The target is a tail assembly chaperone from Ktedonobacteraceae.

Target sequence: MSEQFLFDDFFVAQDASDEGELIEVEINDRLVPVYIKRGLSFEDKAAAKAVGVKQRVKPNGEVEIVSMDEAAFAVELLYRCIVSWPFVYSSGRKVPVSRENIRLMLSEGAEAVAQVLLQRINKKREAKQPFTTPSE

Starting binder: SLSLEEQLYELYESSSSMEEASERQISFLNEYLEELRDDGDDDDDDDEEVIIEALDDYIDYNFSLFFRFRRRFRR

Backbone model:
Amino acid sequence: MSEQFLFDDFFVAQDASDEGELIEVEINDRLVPVYIKRGLSFEDKAAAKAVGVKQRVKPNGEVEIVSMDEAAFAVELLYRCIVSWPFVYSSGRKVPVSRENIRLMLSEGAEAVAQVLLQRINKKREAKQPFTTPSE
Amino acid sequence: SLSLEEQLYELYESSSSMEEASERQISFLNEYLEELRDDGDDDDDDDEEVIIEALDDYIDYNFSLFFRFRRRFRR
Repeated sequence: MSEQFLFDDFFVAQDASDEGELIEVEINDRLVPVYIKRGLSFEDKAAAKAVGVKQRVKPNGEVEIVSMDEAAFAVELLYRCIVSWPFVYSSGRKVPVSRENIRLMLSEGAEAVAQVLLQRINKKREAKQPFTTPSE
Repeated sequence: SLSLEEQLYELYESSSSMEEASERQISFLNEYLEELRDDGDDDDDDDEEVIIEALDDYIDYNFSLFFRFRRRFRR
């Protein structure tokens, strides 16, 4: 057993059946259980930035930021990081996790999920501020 | 001498609209890029990759601040 070089001991596990990590997010005065990916990969962050940050390369090779689209960044980040959510249509059919449906979320809800995801990303650099406290 | 994080925070706190905050954010990040270039060798194009990577942390922080301060611009 311990004499083997197991993939799981040396590589990042990619388990498609992983249900993710539960978070509870307040949306429309209700706590909503959302499952997110356990590890926020560099790929997920980079993809969201590619959608949300427009930049150009000047003739001298220097990069310039042209625009930032925070809504597009949030939609892509949520799309890549949400494993499942509990929403259903009135028919009882599950609401798919899709970019279109994320765009239809109430702004406070989408933003709350995005904030939790960004806190976990920032936690890799500093493990100090667990969340923003708006009270008081 | 405010830290760069404190400067970003002040930028959002002092803005009166989402459009103003967005313009200031972009201007601030472009100024930060120029500061990083001034600290490096201006003749070495390989430094641009390092400079862009250093920007990554500020982009994440900027989006976090944006979502935190978005409530301020709602009624």

All structures and effects on binding here are a model's predictions, plausible but not measured.

Problem 1. How does the starting binder respond to changing serine 27 to glutamate, asparagine 62 to tyrosine and leucine 65 to isoleucine?

Solution. This candidate is a better predicted binder and becomes the current lead. In the binder's third helix, Asn62 has no steady contact, whereas Tyr62 lies against target Met68 and Glu70 and hydrogen-bonds to the latter. A ring with a polar tip suits that mixed surface. Positions 27 and 65 stay off the interface, so tyrosine is the likeliest contributor, though it is not tested alone.

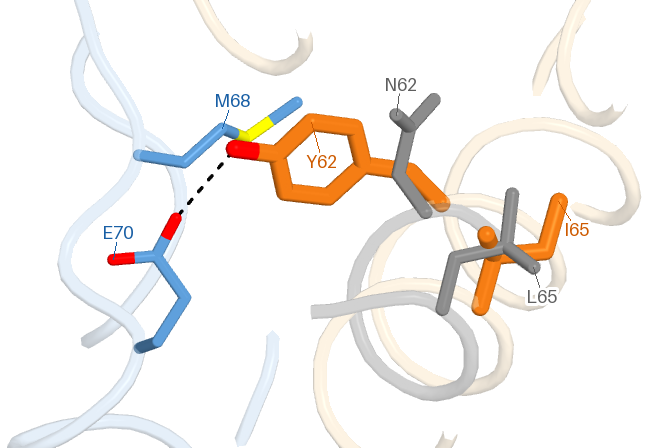
Asparagine 62 to tyrosine and leucine 65 to isoleucine are shown with target Met68 and Glu70, with old side chains gray, new ones orange and target residues blue. The close-ups each come from a single predicted structure, whose polar contacts are dashed; the text follows the consensus of the predictions, so the two can differ.

Problem 2. What follows from glutamine 7 to lysine, aspartate 47 to isoleucine and isoleucine 59 to alanine?

Solution. The candidate ranks far lower, and the model cannot place it reliably. Of the replaced residues, only third-helix Ile59 touches the target, at Lys49. Alanine may be too short to cover that lysine's hydrocarbon stem.

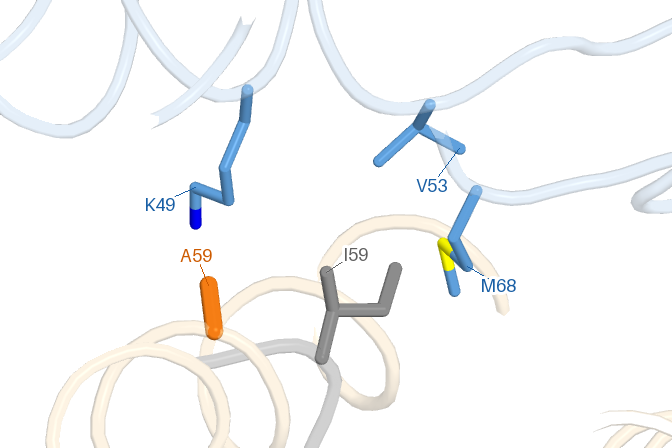
Isoleucine 59 to alanine is overlaid on the earlier pose near target Lys49, Val53 and Met68.

Problem 3. How do arginine 37 to histidine, phenylalanine 66 to arginine and arginine 68 to glutamine fare?

Solution. The calculation strongly disfavors them. Arg37, in the binder's second helix, forms a salt bridge with target Glu62 and a hydrogen bond to the backbone of target Val63. Shorter, mostly neutral histidine keeps neither, and binder Glu48 also loses hold of that strand. A new salt bridge from Arg66 to target Glu70 apparently cannot compensate. Position 68 only grazes target Gln115 either way.

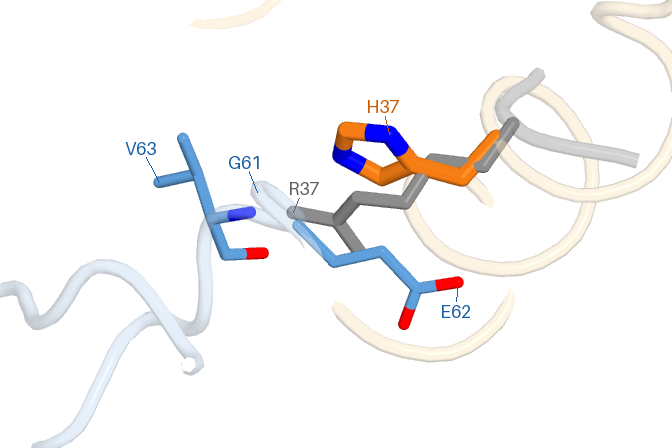
Arginine 37 to histidine is shown by target Glu62 and Val63, with the old binder overlaid on the new pose.

Problem 4. What about leucine 55 to isoleucine with arginine 68 to glutamine?

Solution. The result is a poorer predicted binder. Third-helix Ile55 gains a nonpolar contact with target Val63, but binder Glu48 loses its contacts with target Glu62 and Val63. Gln68 still just brushes the target, so which substitution is responsible is unclear.

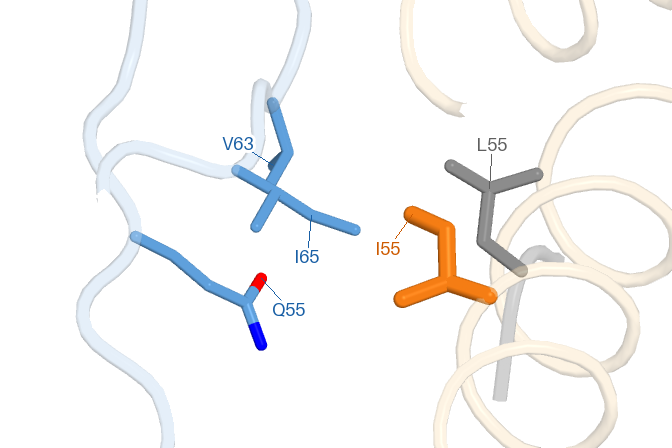
Leucine 55 to isoleucine appears beside target Gln55, Val63 and Ile65.

Problem 5. Where do isoleucine 59 to valine and tyrosine 62 to tryptophan rank?

Solution. They rank far lower, with no dependable binding pose. Valine shortens the side chain resting on target Lys49, while tryptophan puts a bulkier ring, without the hydroxyl, by target Met68 and Glu70. Either could spoil the fit.

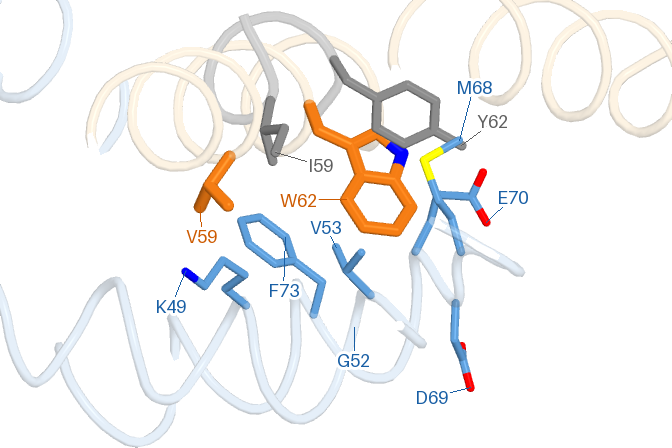
Tyrosine 62 to tryptophan and isoleucine 59 to valine are drawn with target Lys49, Val53, Met68 and Glu70.

Problem 6. What comes of tyrosine 61 to isoleucine and arginine 71 to lysine?

Solution. The calculation favors this candidate, making it the current lead. Position 61 has no steady target contact before or after. Late in the third helix, Arg71 touches target Ala112 and hydrogen-bonds to target Gln115, while Lys71 does neither. The contacts do not explain the gain.

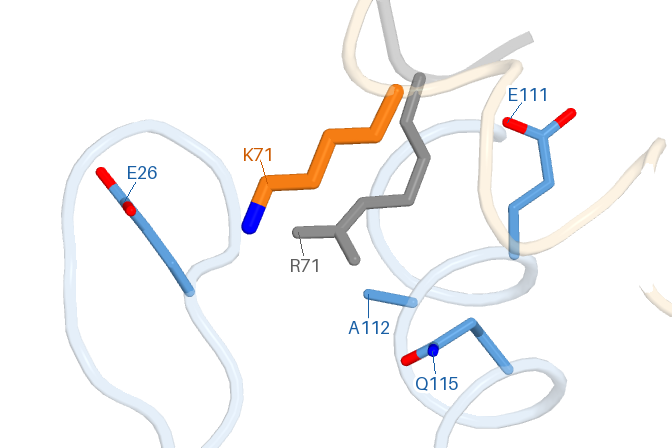
Arginine 71 to lysine is shown near target Glu111, Ala112 and Gln115.

Problem 7. How do arginine 37 to histidine, arginine 68 to glutamine and arginine 70 to alanine compare with the current lead?

Solution. They rank lower. His37 again lacks arginine's bonds to target Glu62 and Val63, and Ala70 gives up a salt bridge with target Glu111. Position 68 remains marginal. Removing positive charge beside these glutamates plausibly contributes.

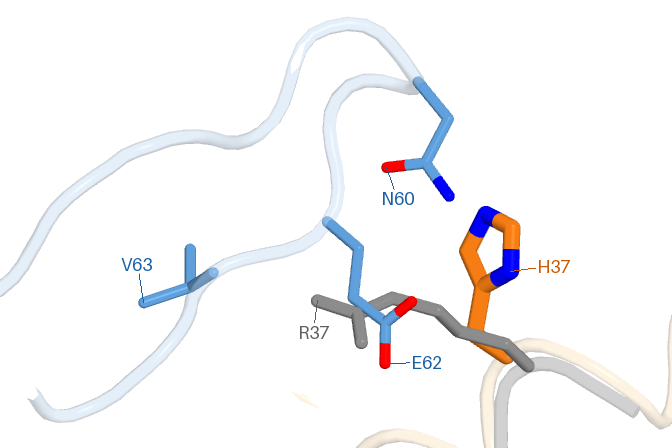
Arginine 37 to histidine appears with target Asn60, Glu62 and Val63.

Problem 8. What is the effect of tyrosine 9 to phenylalanine, glutamate 48 to tryptophan and aspartate 56 to tyrosine?

Solution. This is a much poorer predicted binder, and its pose shifts. Trp48 touches target Val63 without glutamate's hydrogen bond to its backbone. Tyr56 leans on target Lys49 but cannot replace aspartate's salt bridge, and binder Asp60 separates from target Lys45. Position 9 stays off the interface. Rings seem poor substitutes for these third-helix acids.

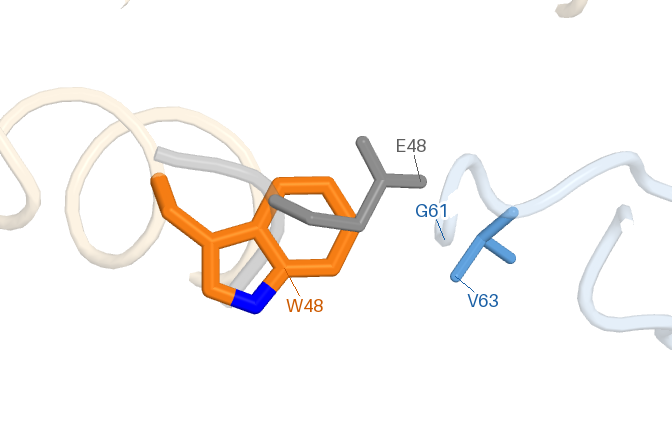
Glutamate 48 to tryptophan is shown by target Gly61 and Val63, with the old binder overlaid on the new pose.

Problem 9. What happens with leucine 33 to isoleucine and serine 64 to glutamate?

Solution. The ranking is essentially unchanged, and the current lead stays. Second-helix Ile33, like leucine, only skims the target strand around Val63. Glu64 reaches farther than serine and hydrogen-bonds to target Asn122, but such a peripheral bond may be worth little in competition with water.

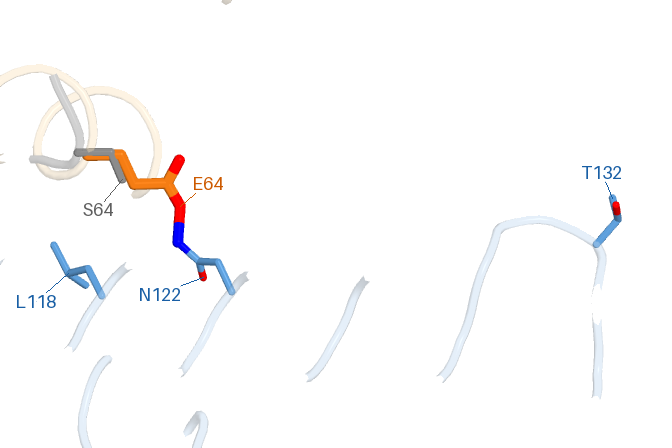
Serine 64 to glutamate is drawn near target Leu118 and Asn122.

Problem 10. How does arginine 37 to histidine fare alongside isoleucine 59 to alanine?

Solution. The pair is heavily disfavored, and no trustworthy pose emerges. It removes both the arginine bonded to target Glu62 and Val63 and the isoleucine covering target Lys49 and Val53, probably weakening separate anchors at once.

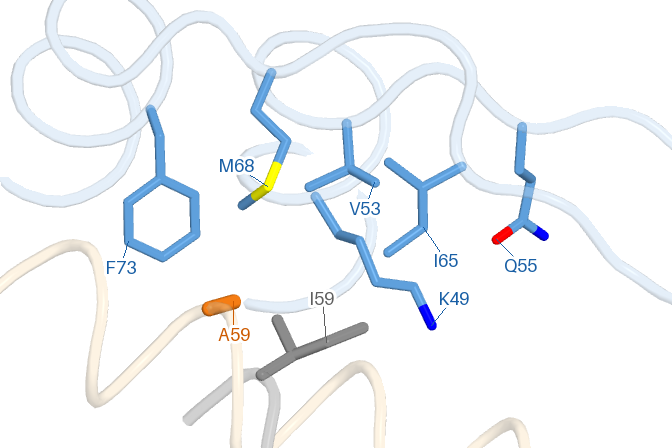
Isoleucine 59 to alanine appears among target Lys49, Val53, Met68 and Phe73.

Problem 11. And arginine 37 to histidine with aspartate 38 to asparagine?

Solution. The candidate ranks lower. His37 finds a hydrogen bond to the backbone of target Asn60, but arginine's salt bridge and backbone bond are gone, as is the salt bridge from binder Glu34 to target Lys58. Asn38 merely brushes target Glu62, making histidine the likelier cause.

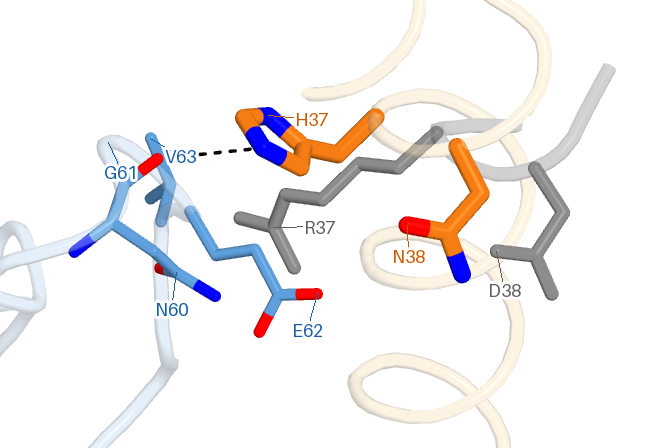
Arginine 37 to histidine and aspartate 38 to asparagine are shown with target Asn60, Gly61, Glu62 and Val63.

Problem 12. What do aspartate 38 to asparagine and phenylalanine 66 to arginine do together?

Solution. They rank about level with the current lead and are not kept. Position 38 has no steady contact. Arg66 lies against target Glu70 as phenylalanine does and adds a salt bridge, perhaps offset by the cost of fixing a flexible, charged side chain. Tolerance of both substitutions here casts further suspicion on His37 in candidates 3 and 11.

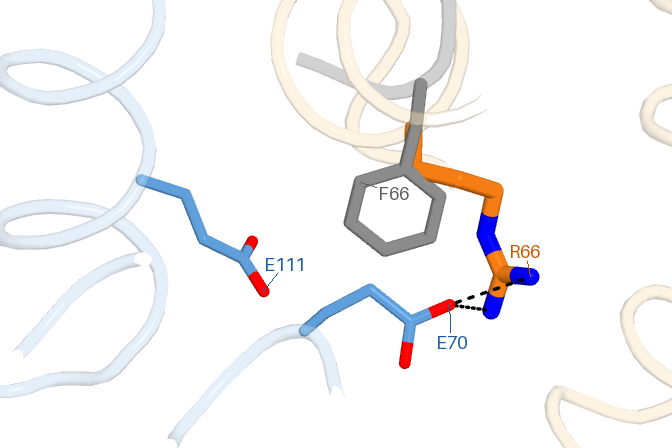
Phenylalanine 66 to arginine is drawn beside target Glu70 and Glu111.

Problem 13. How do leucine 55 to methionine, phenylalanine 63 to leucine and arginine 68 to glutamine rank?

Solution. They rank far lower. Third-helix Phe63 nestles among target Lys49, Gly52, Val53, Met68, Glu70 and Phe73, whereas Leu63 reaches only Phe73. Met55 adds target Val63 to leucine's contact with target Ile65, and position 68 stays marginal. Losing the broad ring from a largely nonpolar pocket is the most plausible explanation.

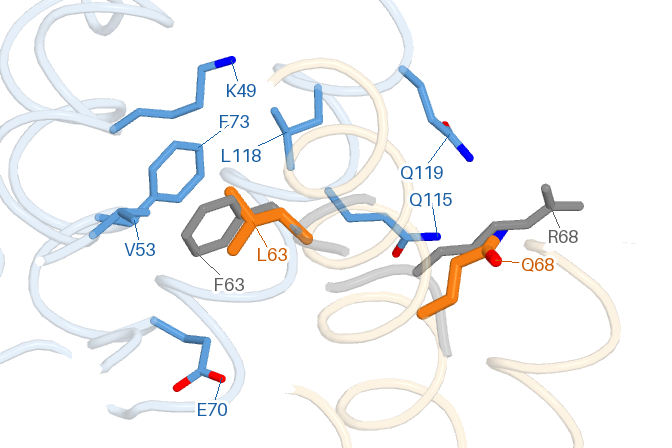
Phenylalanine 63 to leucine and arginine 68 to glutamine appear with target Val53, Glu70, Phe73 and Gln115.

Problem 14. What results from glutamate 6 to tyrosine, tyrosine 62 to glycine and phenylalanine 67 to lysine?

Solution. A far poorer predicted binder results, with an uncertain pose. Glu6 has no steady contact, but Phe67 fills a patch including target Phe73, Ala74, Ala114 and Leu118, an unfriendly place for lysine's charge. Glycine removes Tyr62's contacts with target Met68 and Glu70 and may also loosen the helix.

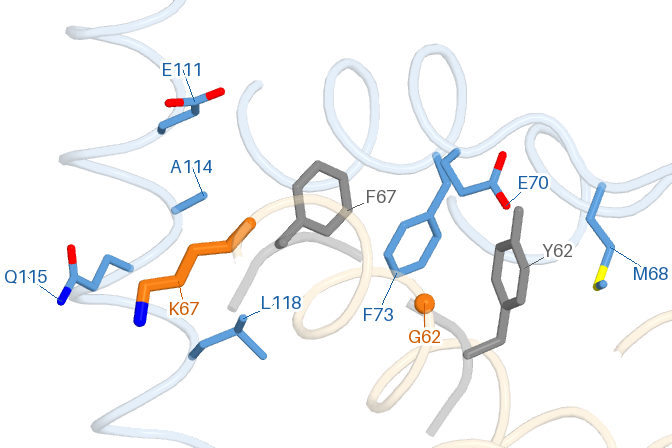
Phenylalanine 67 to lysine and tyrosine 62 to glycine are shown with target Met68, Glu70, Phe73 and Leu118.

Problem 15. What about leucine 55 to isoleucine with phenylalanine 69 to asparagine?

Solution. This candidate ranks higher and becomes the current lead. Leu55 touches only target Ile65, while Ile55 also reaches target Val63. Position 69 has no steady contact either way. Binder Phe66 now touches target Glu111, though binder Arg70 loses its salt bridge there. Ile55 also appears in the lower-ranked candidate 4, so any benefit seems to depend on the accompanying residues.

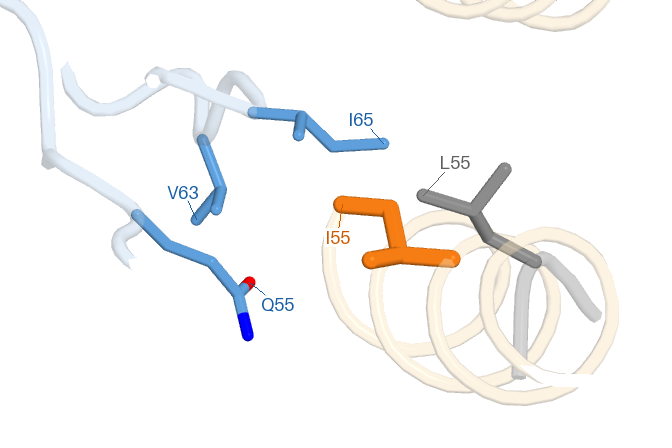
Leucine 55 to isoleucine is drawn with target Gln55, Val63 and Ile65.

Problem 16. How do glutamate 35 to arginine and isoleucine 59 to alanine fare?

Solution. They are strongly disfavored. The pose shifts, with Ala59 touching target Phe73 instead of Lys49 and Val53, and binder Glu48 leaving the target strand. Position 35 makes no steady contact, so lost bulk at 59 again looks responsible.

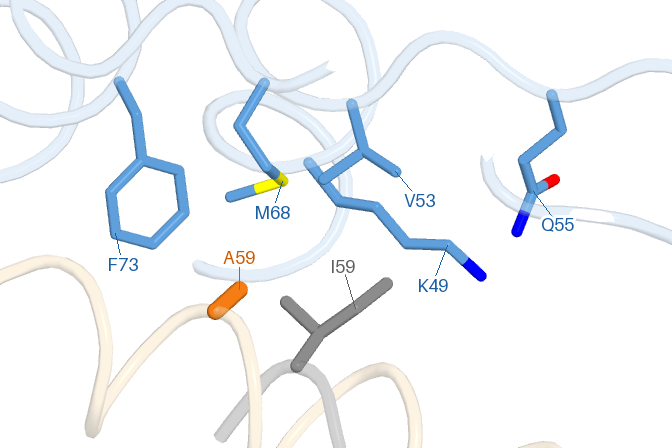
Isoleucine 59 to alanine is shown near target Lys49, Val53 and Phe73.

Problem 17. What follows from glutamine 25 to methionine, isoleucine 55 to leucine and phenylalanine 66 to methionine?

Solution. Predicted binding is poorer. Position 25 has no steady contact, Leu55 loses target Val63, and Met66 keeps target Glu70 but loses Glu111. Binder Arg70 also lets go of target Ala112 and Gln115. New salt bridges from binder Asp57 and Asp60 to target Arg125 apparently do not offset the thinner packing.

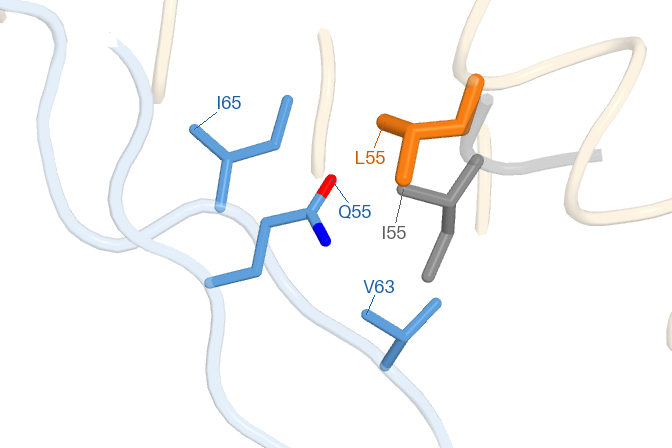
Isoleucine 55 to leucine appears beside target Gln55, Val63 and Ile65.

The best design is candidate 15, which also carries the substitutions of candidates 1 and 6. It ranks far above the start, and its interface is confidently predicted.

Final binder: SLSLEEQLYELYESSSSMEEASERQIEFLNEYLEELRDDGDDDDDDDEEVIIEAIDDYIDIYFSIFFRNRKRFRR

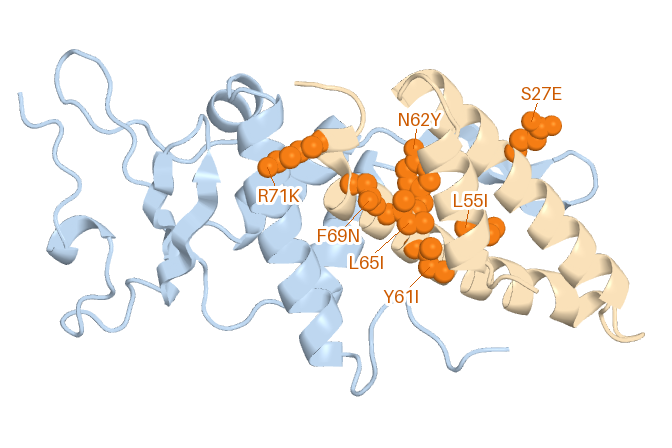
The final complex shows the target in pale blue, the binder in pale orange and side chains differing from the start as orange spheres.

The predictions favor a nonpolar core on the binder's third helix: Ile59 against target Lys49 and Val53, and Phe63 and Phe67 around target Phe73. Beside it, they favor Tyr62 at target Met68 and Glu70 and, more tentatively, Ile55 across target Val63 and Ile65. From the second helix, binder Ile26, Leu29 and Asn30 also meet target Ile65.

Around this core, the calculation favors long, positive Arg37 at target Glu62, binder Glu48 at the backbone of target Val63, and acidic binder residues 56 and 60 facing target Lys49 and Lys45. It disfavors candidates with smaller residues at 59 or 63, lysine at 67, histidine at 37, or rings at 48 and 56, while extra polar bonds from 64 or 66 bring no evident gain. Because substitutions come in groups, each preference is an inference, firmest for the repeatedly varied Ile59 and Arg37.